An arginine on a β-strand of the target lies at the centre of this site, and two loops of the starting nanobody (VHH) hydrogen-bond to it. The target is an autophagy-related protein from Blepharisma stoltei. All structures and binding outcomes here are computed, and none has been tested by experiment.

Target sequence: MMEFKKEMPEFETRRLEANRLLEVHPTKLPIIVEPISSKNNAYGFIQNRFLVPKNYTFHEFIFHLRRRLELDRTDALYVLVSQKHLPALDRNMISVYGEFQDPDGFLYVNYSSEAILG

Starting nanobody: QVQLQESGGGLVQAGGSLRLSCAASGSIFSLNLMGWYRQAPGKEREFVAGISRSGRTNYADSVKGRFTISRDNDTVYLQMNSLKPEDTAVYYCAASRFYFPDPADFGDYWGQGTQVTVSS

This is the structural model for those sequences.
Amino acid sequence: MMEFKKEMPEFETRRLEANRLLEVHPTKLPIIVEPISSKNNAYGFIQNRFLVPKNYTFHEFIFHLRRRLELDRTDALYVLVSQKHLPALDRNMISVYGEFQDPDGFLYVNYSSEAILG
Amino acid sequence: QVQLQESGGGLVQAGGSLRLSCAASGSIFSLNLMGWYRQAPGKEREFVAGISRSGRTNYADSVKGRFTISRDNDTVYLQMNSLKPEDTAVYYCAASRFYFPDPADFGDYWGQGTQVTVSS
């Protein structure tokens, strides 16, 4: 379960916050980034709340996520959007957000240092 | 809602110093970015300095070497030394719970502002 949803458990409260962020920052998208599990994440548990420009590519988003996590170029990073999707790196974030946003208006992204294989 | 309360503004002679503070309240989780913007009459609001929760700092070129930003949890400080008349402005505290990839573009919540006036 996402720690962000535990911290803000009411759906309507999350929806209102997402709406406020989109109104105040019309060129940006609200993204919640969490590790898949503290047991399966060598980088530890870090909750990252991003406001990302709509015109970023998914690759640019990942680049900034790596910097936020203080990863060097050889550190593995595996990412899932909406718990199961891996968008193409050249998609822009407004397209990713439009396809995979949660009903509460946030885009949820999970990461792991280990391969995320079914 | 996050509320930001600035203090420490005032009138000072050129070459003097002032220390601004800003305390945040009402947040349900820790603020990520905090910092300062300023706006002189007839000009656009401009970034002055920012500091992340981890302590990483960024400064506008016009204040580097003269201003120092520091932070203790959800309270941010701006030490302003070697003040010049062109530093005269309303200084606004700004904060966000979210990480913004551009560290000079992080204002989500804003204080009311505190006047700094530097006389020659």

Numbering is sequential along each chain and follows no antibody scheme. Each candidate is built on and compared with the reference, the best design up to that point.

The first candidate carries p.Tyr99Trp in CDR3, where tyrosine pairs its backbone with target Arg49 and Leu51 and rests against Phe50 and Arg68. Predicted target engagement is reduced relative to the starting design. No reliable pose emerges, so crowding by the larger indole is only a possible explanation.

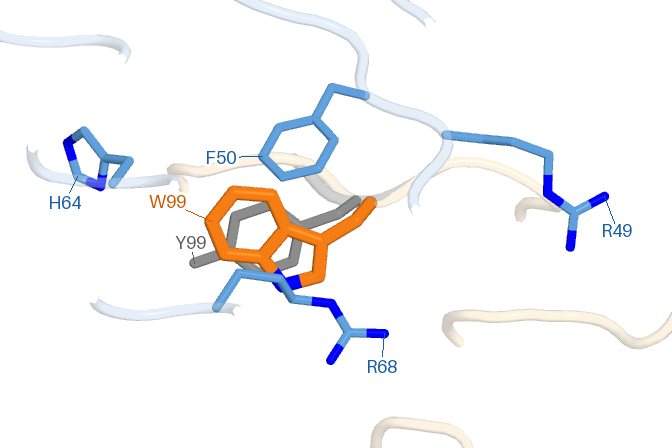
Replacement p.Tyr99Trp near target Arg49, Phe50, His64 and Arg68, with the old side chain gray, the new one orange and target residues blue. Throughout, dashed lines are the polar contacts of just the one model drawn; the text follows the consensus of the predictions, so the two can differ.

Asp108 in CDR3 forms a salt bridge with target Arg20 and hydrogen-bonds to and packs against His25. When p.Asp108Gly enters the binder, predicted affinity falls sharply. The pose is uncertain, but glycine has no side chain to supply these interactions.

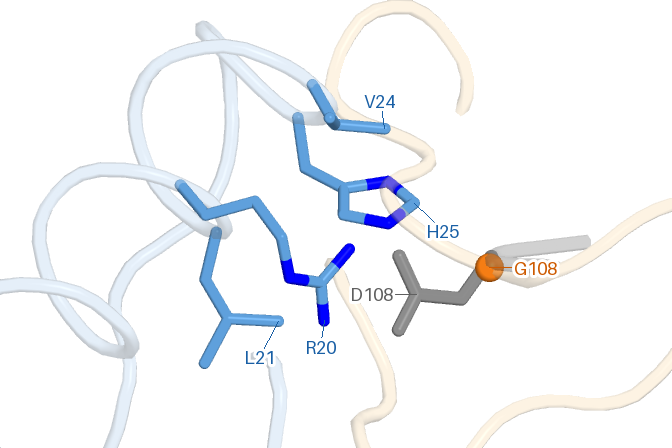
Replacement p.Asp108Gly, laid onto the earlier design's pose, with target Arg20, Leu21, Val24 and His25.

The next candidate combines p.Arg56Glu, p.Phe98Trp and p.Pro101Ile. In CDR2, Arg56 pairs with target Glu70; in CDR3, Phe98 lies against target Leu21, Arg49, Phe50, Leu51 and Phe106, and Pro101 against Pro53, Tyr56 and His64. This binder is predicted to bind more weakly than the reference. It has no dependable pose, and the three effects cannot be separated.

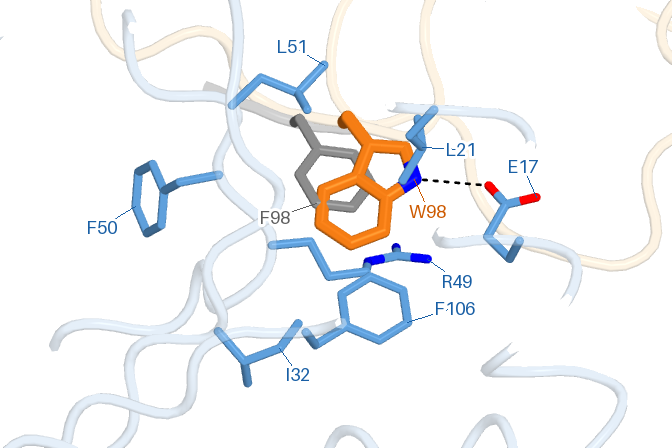
Replacement p.Phe98Trp among target Glu17, Leu21, Ile32, Arg49, Phe50, Leu51 and Phe106.

CDR3 receives p.Asp105Ile, p.Asp108Glu and p.Tyr109Phe together. The original aspartates pair with target Lys28 and Arg20, respectively, and the tyrosine hydrogen-bonds to and leans on Arg20. The computed outcome is a decline in binding, with the pose unresolved. Removing a charge, lengthening an acid or deleting a hydroxyl could each contribute.

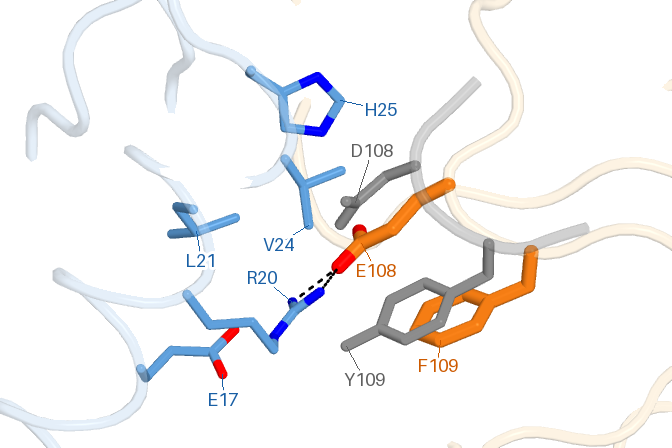
Replacements p.Asp108Glu and p.Tyr109Phe beside target Glu17, Arg20, Leu21, Val24 and His25.

Arg97 in CDR3 makes a salt bridge with target Glu17 and a backbone hydrogen bond to Arg49, and sits near the positive Arg20. Grafting p.Arg97Ser onto the reference improves its predicted grip, and this candidate becomes the reference. Serine keeps the backbone bond, and binder Ile28 now touches target Met8. Relief of repulsion from Arg20 plausibly outweighs the lost salt bridge.

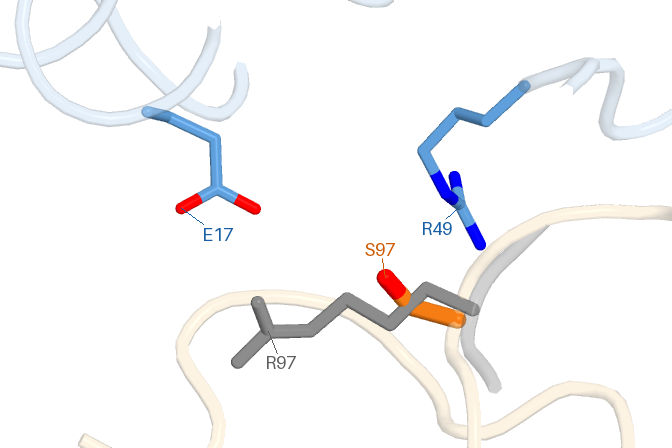
Replacement p.Arg97Ser with target Glu17 and Arg49.

Replacement p.Pro101Gln alters the CDR3 proline that nestles against target Pro53, Tyr56 and His64. Modelled engagement is reduced, and proline stays. Glutamine still reaches Tyr56 and His64 but loses Pro53. A compact, nonpolar ring probably fits this patch better and may also stiffen the loop.

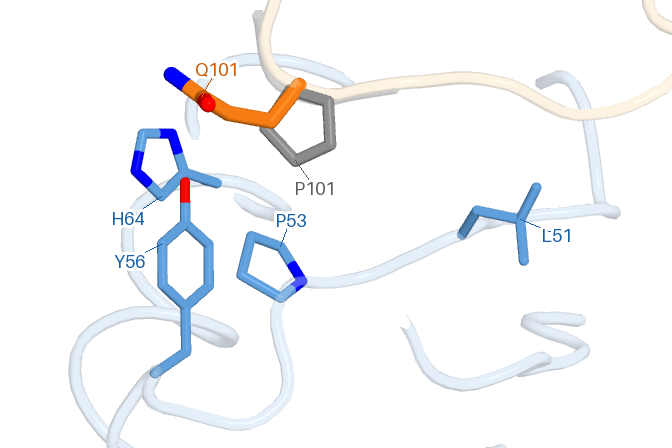
Replacement p.Pro101Gln with target Leu51, Pro53, Tyr56 and His64.

Binder Phe98 occupies a largely hydrophobic pocket around target Leu21 and Leu51. With p.Phe98Tyr, expected affinity rises, and the replacement is carried forward. Tyrosine hydrogen-bonds to target Glu17 and still contacts Leu21, Arg49 and Leu51, though no longer Phe50 or Phe106. Binder Ser97 adds a backbone bond to target Gln47. The hydroxyl likely helps by satisfying an acid at the pocket's rim.

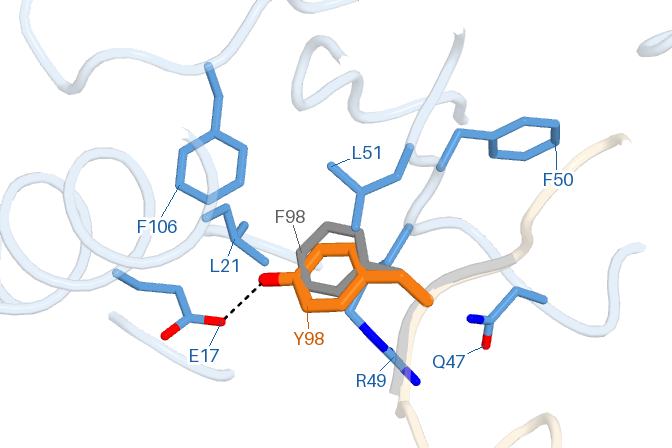
Replacement p.Phe98Tyr among target Glu17, Leu21, Gln47, Arg49, Phe50, Leu51 and Phe106.

Candidate p.Tyr99Glu exchanges the ring lying against target Phe50 and Arg68 for an acid. It is predicted to bind about as strongly as the reference and is not adopted. Glutamate preserves the backbone pairing and packing, adding a salt bridge to target Arg68 and a hydrogen bond to His64. Binder Tyr98 regains target Phe50, while binder Ser97 loses Gln47. The polar gains may be offset by the cost of stripping water from a charge.

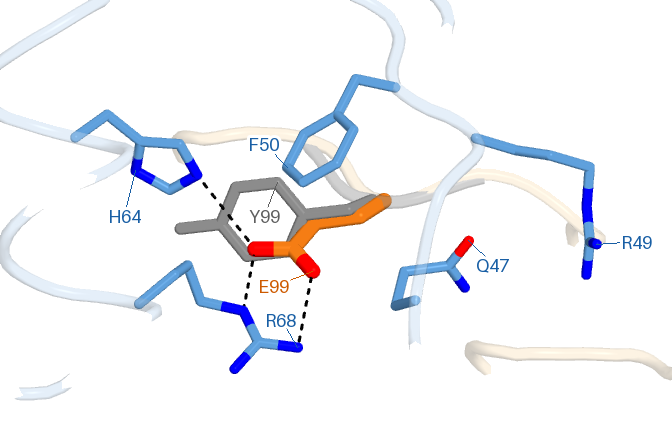
Replacement p.Tyr99Glu with target Gln47, Arg49, Phe50, His64 and Arg68.

Replacement p.Gly107Pro changes a CDR3 glycine that only grazes target His25. The predicted result is a steep decline. Proline makes no lasting contact, and binder Asp108, Phe100 and Ser97 lose their links to target Arg20, Lys28 and Gln47, respectively. Its restricted backbone probably distorts the loop.

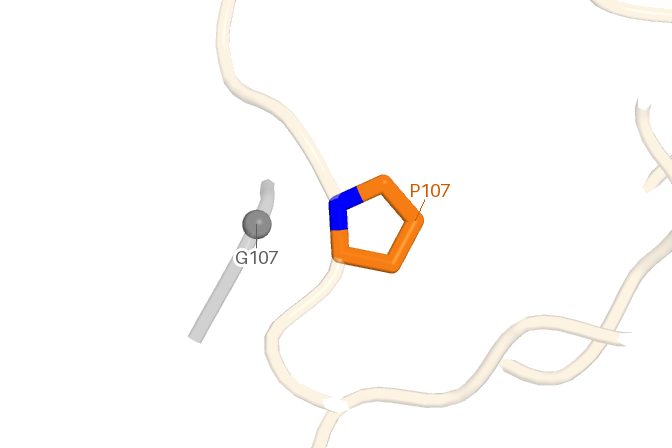
Replacement p.Gly107Pro, with no target residue close enough to draw.

Introducing p.Arg56Glu alone reverses the CDR2 charge paired with target Glu70. The modelled grip is essentially unchanged, and the reference stands. Glutamate finds no steady partner, suggesting that the original salt bridge contributes little.

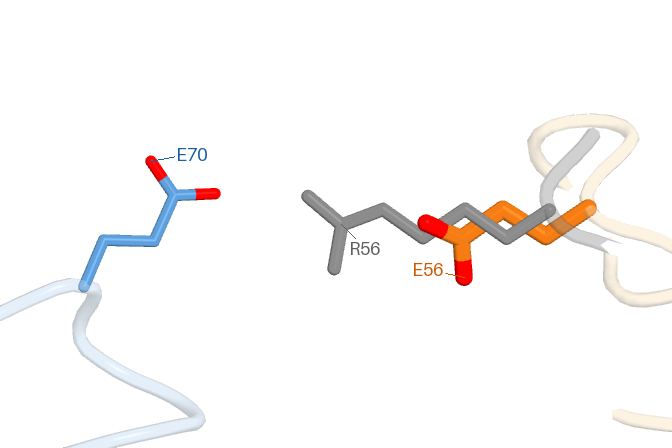
Replacement p.Arg56Glu with target Glu70.

Another candidate brings p.Asn32Glu and p.Leu33Ile to CDR1 and p.Asn58His to CDR2. Of the original residues, only Asn32 holds a contact, against target Gln47. Predicted engagement improves, and all three replacements join the reference. Binder Glu32 forms a salt bridge with target Arg68, Ile33 and His58 make no persistent contact, and the bond from binder Ser97 to target Gln47 disappears. The new charge pair is a plausible cause, but no candidate isolates it.

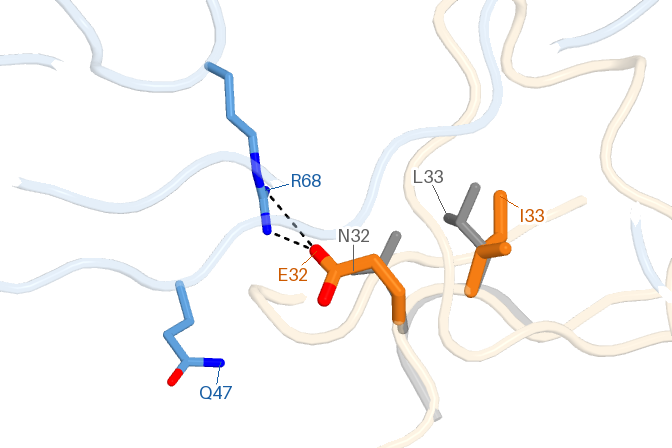
Replacements p.Asn32Glu and p.Leu33Ile with target Gln47 and Arg68.

Replacements p.Tyr99Phe, p.Phe100Tyr and p.Tyr109Asp alter the CDR3 rings that respectively meet target Phe50 and Arg68; His25, Lys28 and Leu51; and Arg20. Computed affinity falls markedly. Binder Phe99 and Tyr100 retain the old contacts, and Tyr100 adds a hydrogen bond to target His25. However, binder Asp109 does not engage the target, and Asp108 loses its salt bridge. Disruption around target Arg20 is the likeliest explanation, although the replacements are not separated.

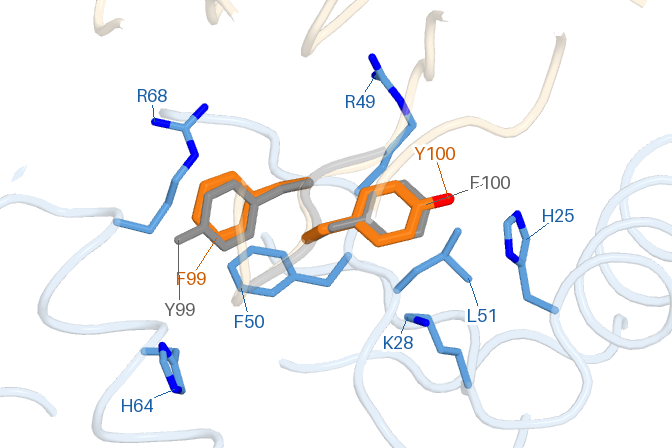
Replacements p.Tyr99Phe and p.Phe100Tyr with target His25, Lys28, Arg49, Phe50, Leu51, His64 and Arg68.

Candidate p.Tyr98Thr shortens the side chain that bonds to target Glu17 and packs against Leu21, Arg49 and Leu51. Its predicted binding is far weaker than that of the reference. Threonine touches target Arg49, Phe50 and Leu51 but misses Glu17 and Leu21. In CDR1, Ser30 loses its bond to target Arg49, while Glu32 picks up Gln47. The smaller residue presumably leaves the pocket underfilled.

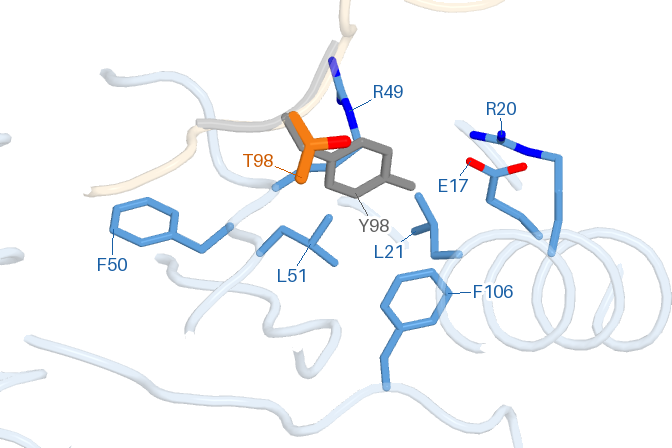
Replacement p.Tyr98Thr among target Glu17, Arg20, Leu21, Arg49, Phe50, Leu51 and Phe106.

The binder next takes p.Ser30Tyr, p.Gly107Tyr and p.Asp108Gly. Beforehand, Ser30 bonds through its backbone to target Arg49, Gly107 brushes Val24 and His25, and Asp108 holds Arg20 and His25. Modelled binding declines greatly. Binder Tyr30 keeps the backbone bond and Tyr107 settles against target Val24 and His25, but Gly108 loses contact, Tyr109 leaves target Arg20 and Phe100 leaves Lys28. Since p.Asp108Gly alone causes a large predicted loss, it may suffice here.

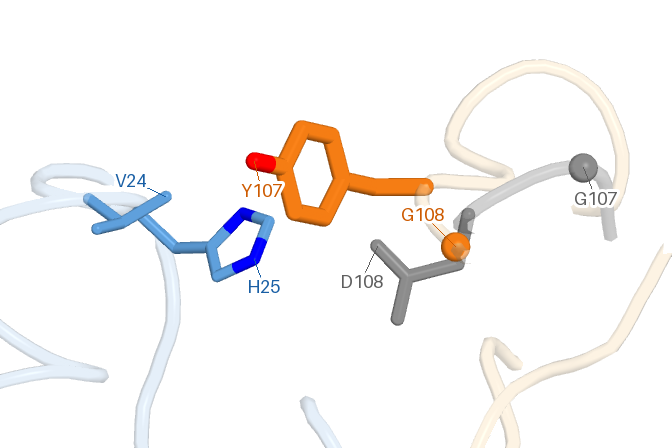
Replacements p.Asp108Gly and p.Gly107Tyr with target Val24 and His25, the old binder laid onto the new pose.

Applying p.Asp105Ala removes the CDR3 carboxylate paired with target Lys28. The predicted grip loosens. Alanine only skims the lysine, and new packing of binder Tyr98 against target Glu17 apparently cannot make up for the lost salt bridge.

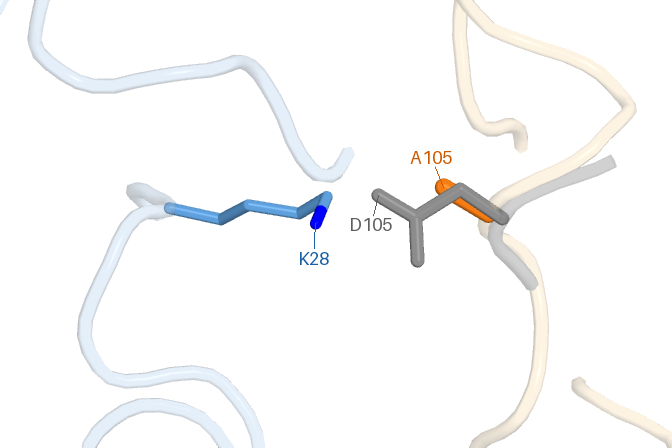
Replacement p.Asp105Ala with target Lys28.

Replacement p.Asp108Leu substitutes a nonpolar side chain of similar shape for the acid that holds target Arg20 and His25. Predicted engagement is greatly reduced. Leucine instead contacts target Leu21 and Val24, and binder Gly107 gains a backbone bond to His25. Hydrophobic packing seems a poor substitute for the charge pair.

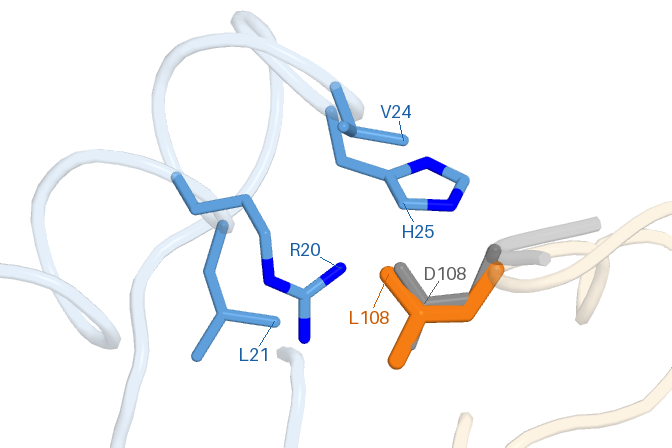
Replacement p.Asp108Leu with target Arg20, Leu21, Val24 and His25.

With p.Asp108Ser, a small polar residue replaces the same partner of target Arg20 and His25. Expected affinity drops steeply. Serine retains a hydrogen bond to His25 but lacks the salt bridge and packing, which again points to the importance of the carboxylate.

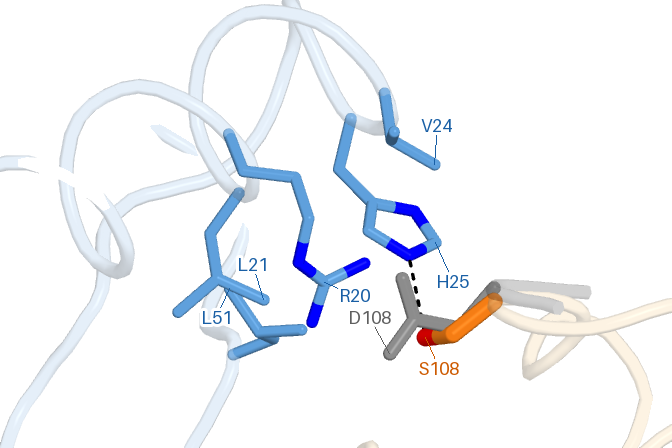
Replacement p.Asp108Ser with target Arg20, Leu21, Val24, His25 and Leu51.

The best design overall carries p.Asn32Glu, p.Leu33Ile, p.Asn58His, p.Arg97Ser and p.Phe98Tyr. It is predicted to bind far better than the starting nanobody, with a confidently modelled interface.

Final nanobody: QVQLQESGGGLVQAGGSLRLSCAASGSIFSLEIMGWYRQAPGKEREFVAGISRSGRTHYADSVKGRFTISRDNDTVYLQMNSLKPEDTAVYYCAASSYYFPDPADFGDYWGQGTQVTVSS

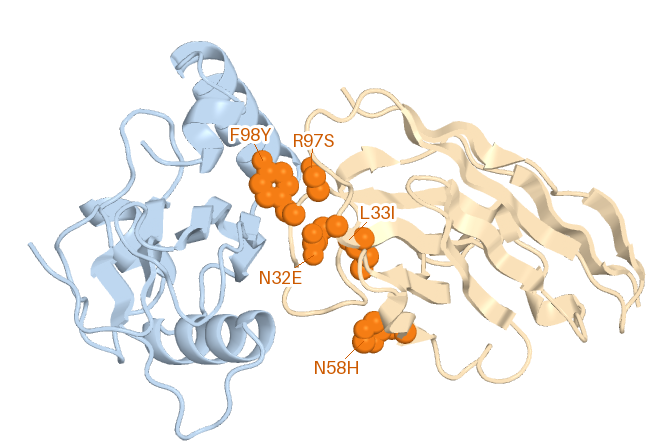
The final complex, with the target pale blue, the binder pale orange and side chains that differ from the start as orange spheres.

For this target, the predictions favor a CDR3 that pairs its backbone with target Arg49 and Leu51 through position 99, where tyrosine and glutamate fare similarly and tryptophan worse. Binder position 98 suits an aromatic ring, preferably tyrosine, which reaches target Leu21 and Glu17. Phenylalanine at 100 and proline at 101 cover the neighbouring surface, and serine is preferred to arginine at 97. In CDR1, Phe29 rests on target Phe4, Glu7, Met8 and Arg49, and Ser30 bonds to Arg49.

The predictions also favor acids facing the target's basic residues: binder Asp108 at Arg20 and His25 above all, supported by Tyr109, then Asp105 at Lys28 and possibly Glu32 at Arg68. The charge at binder position 56 appears to matter little. They disfavor neutralizing binder 105 or 108, shrinking 98 to threonine, placing proline at 107 and bringing positive charge close to target Arg20.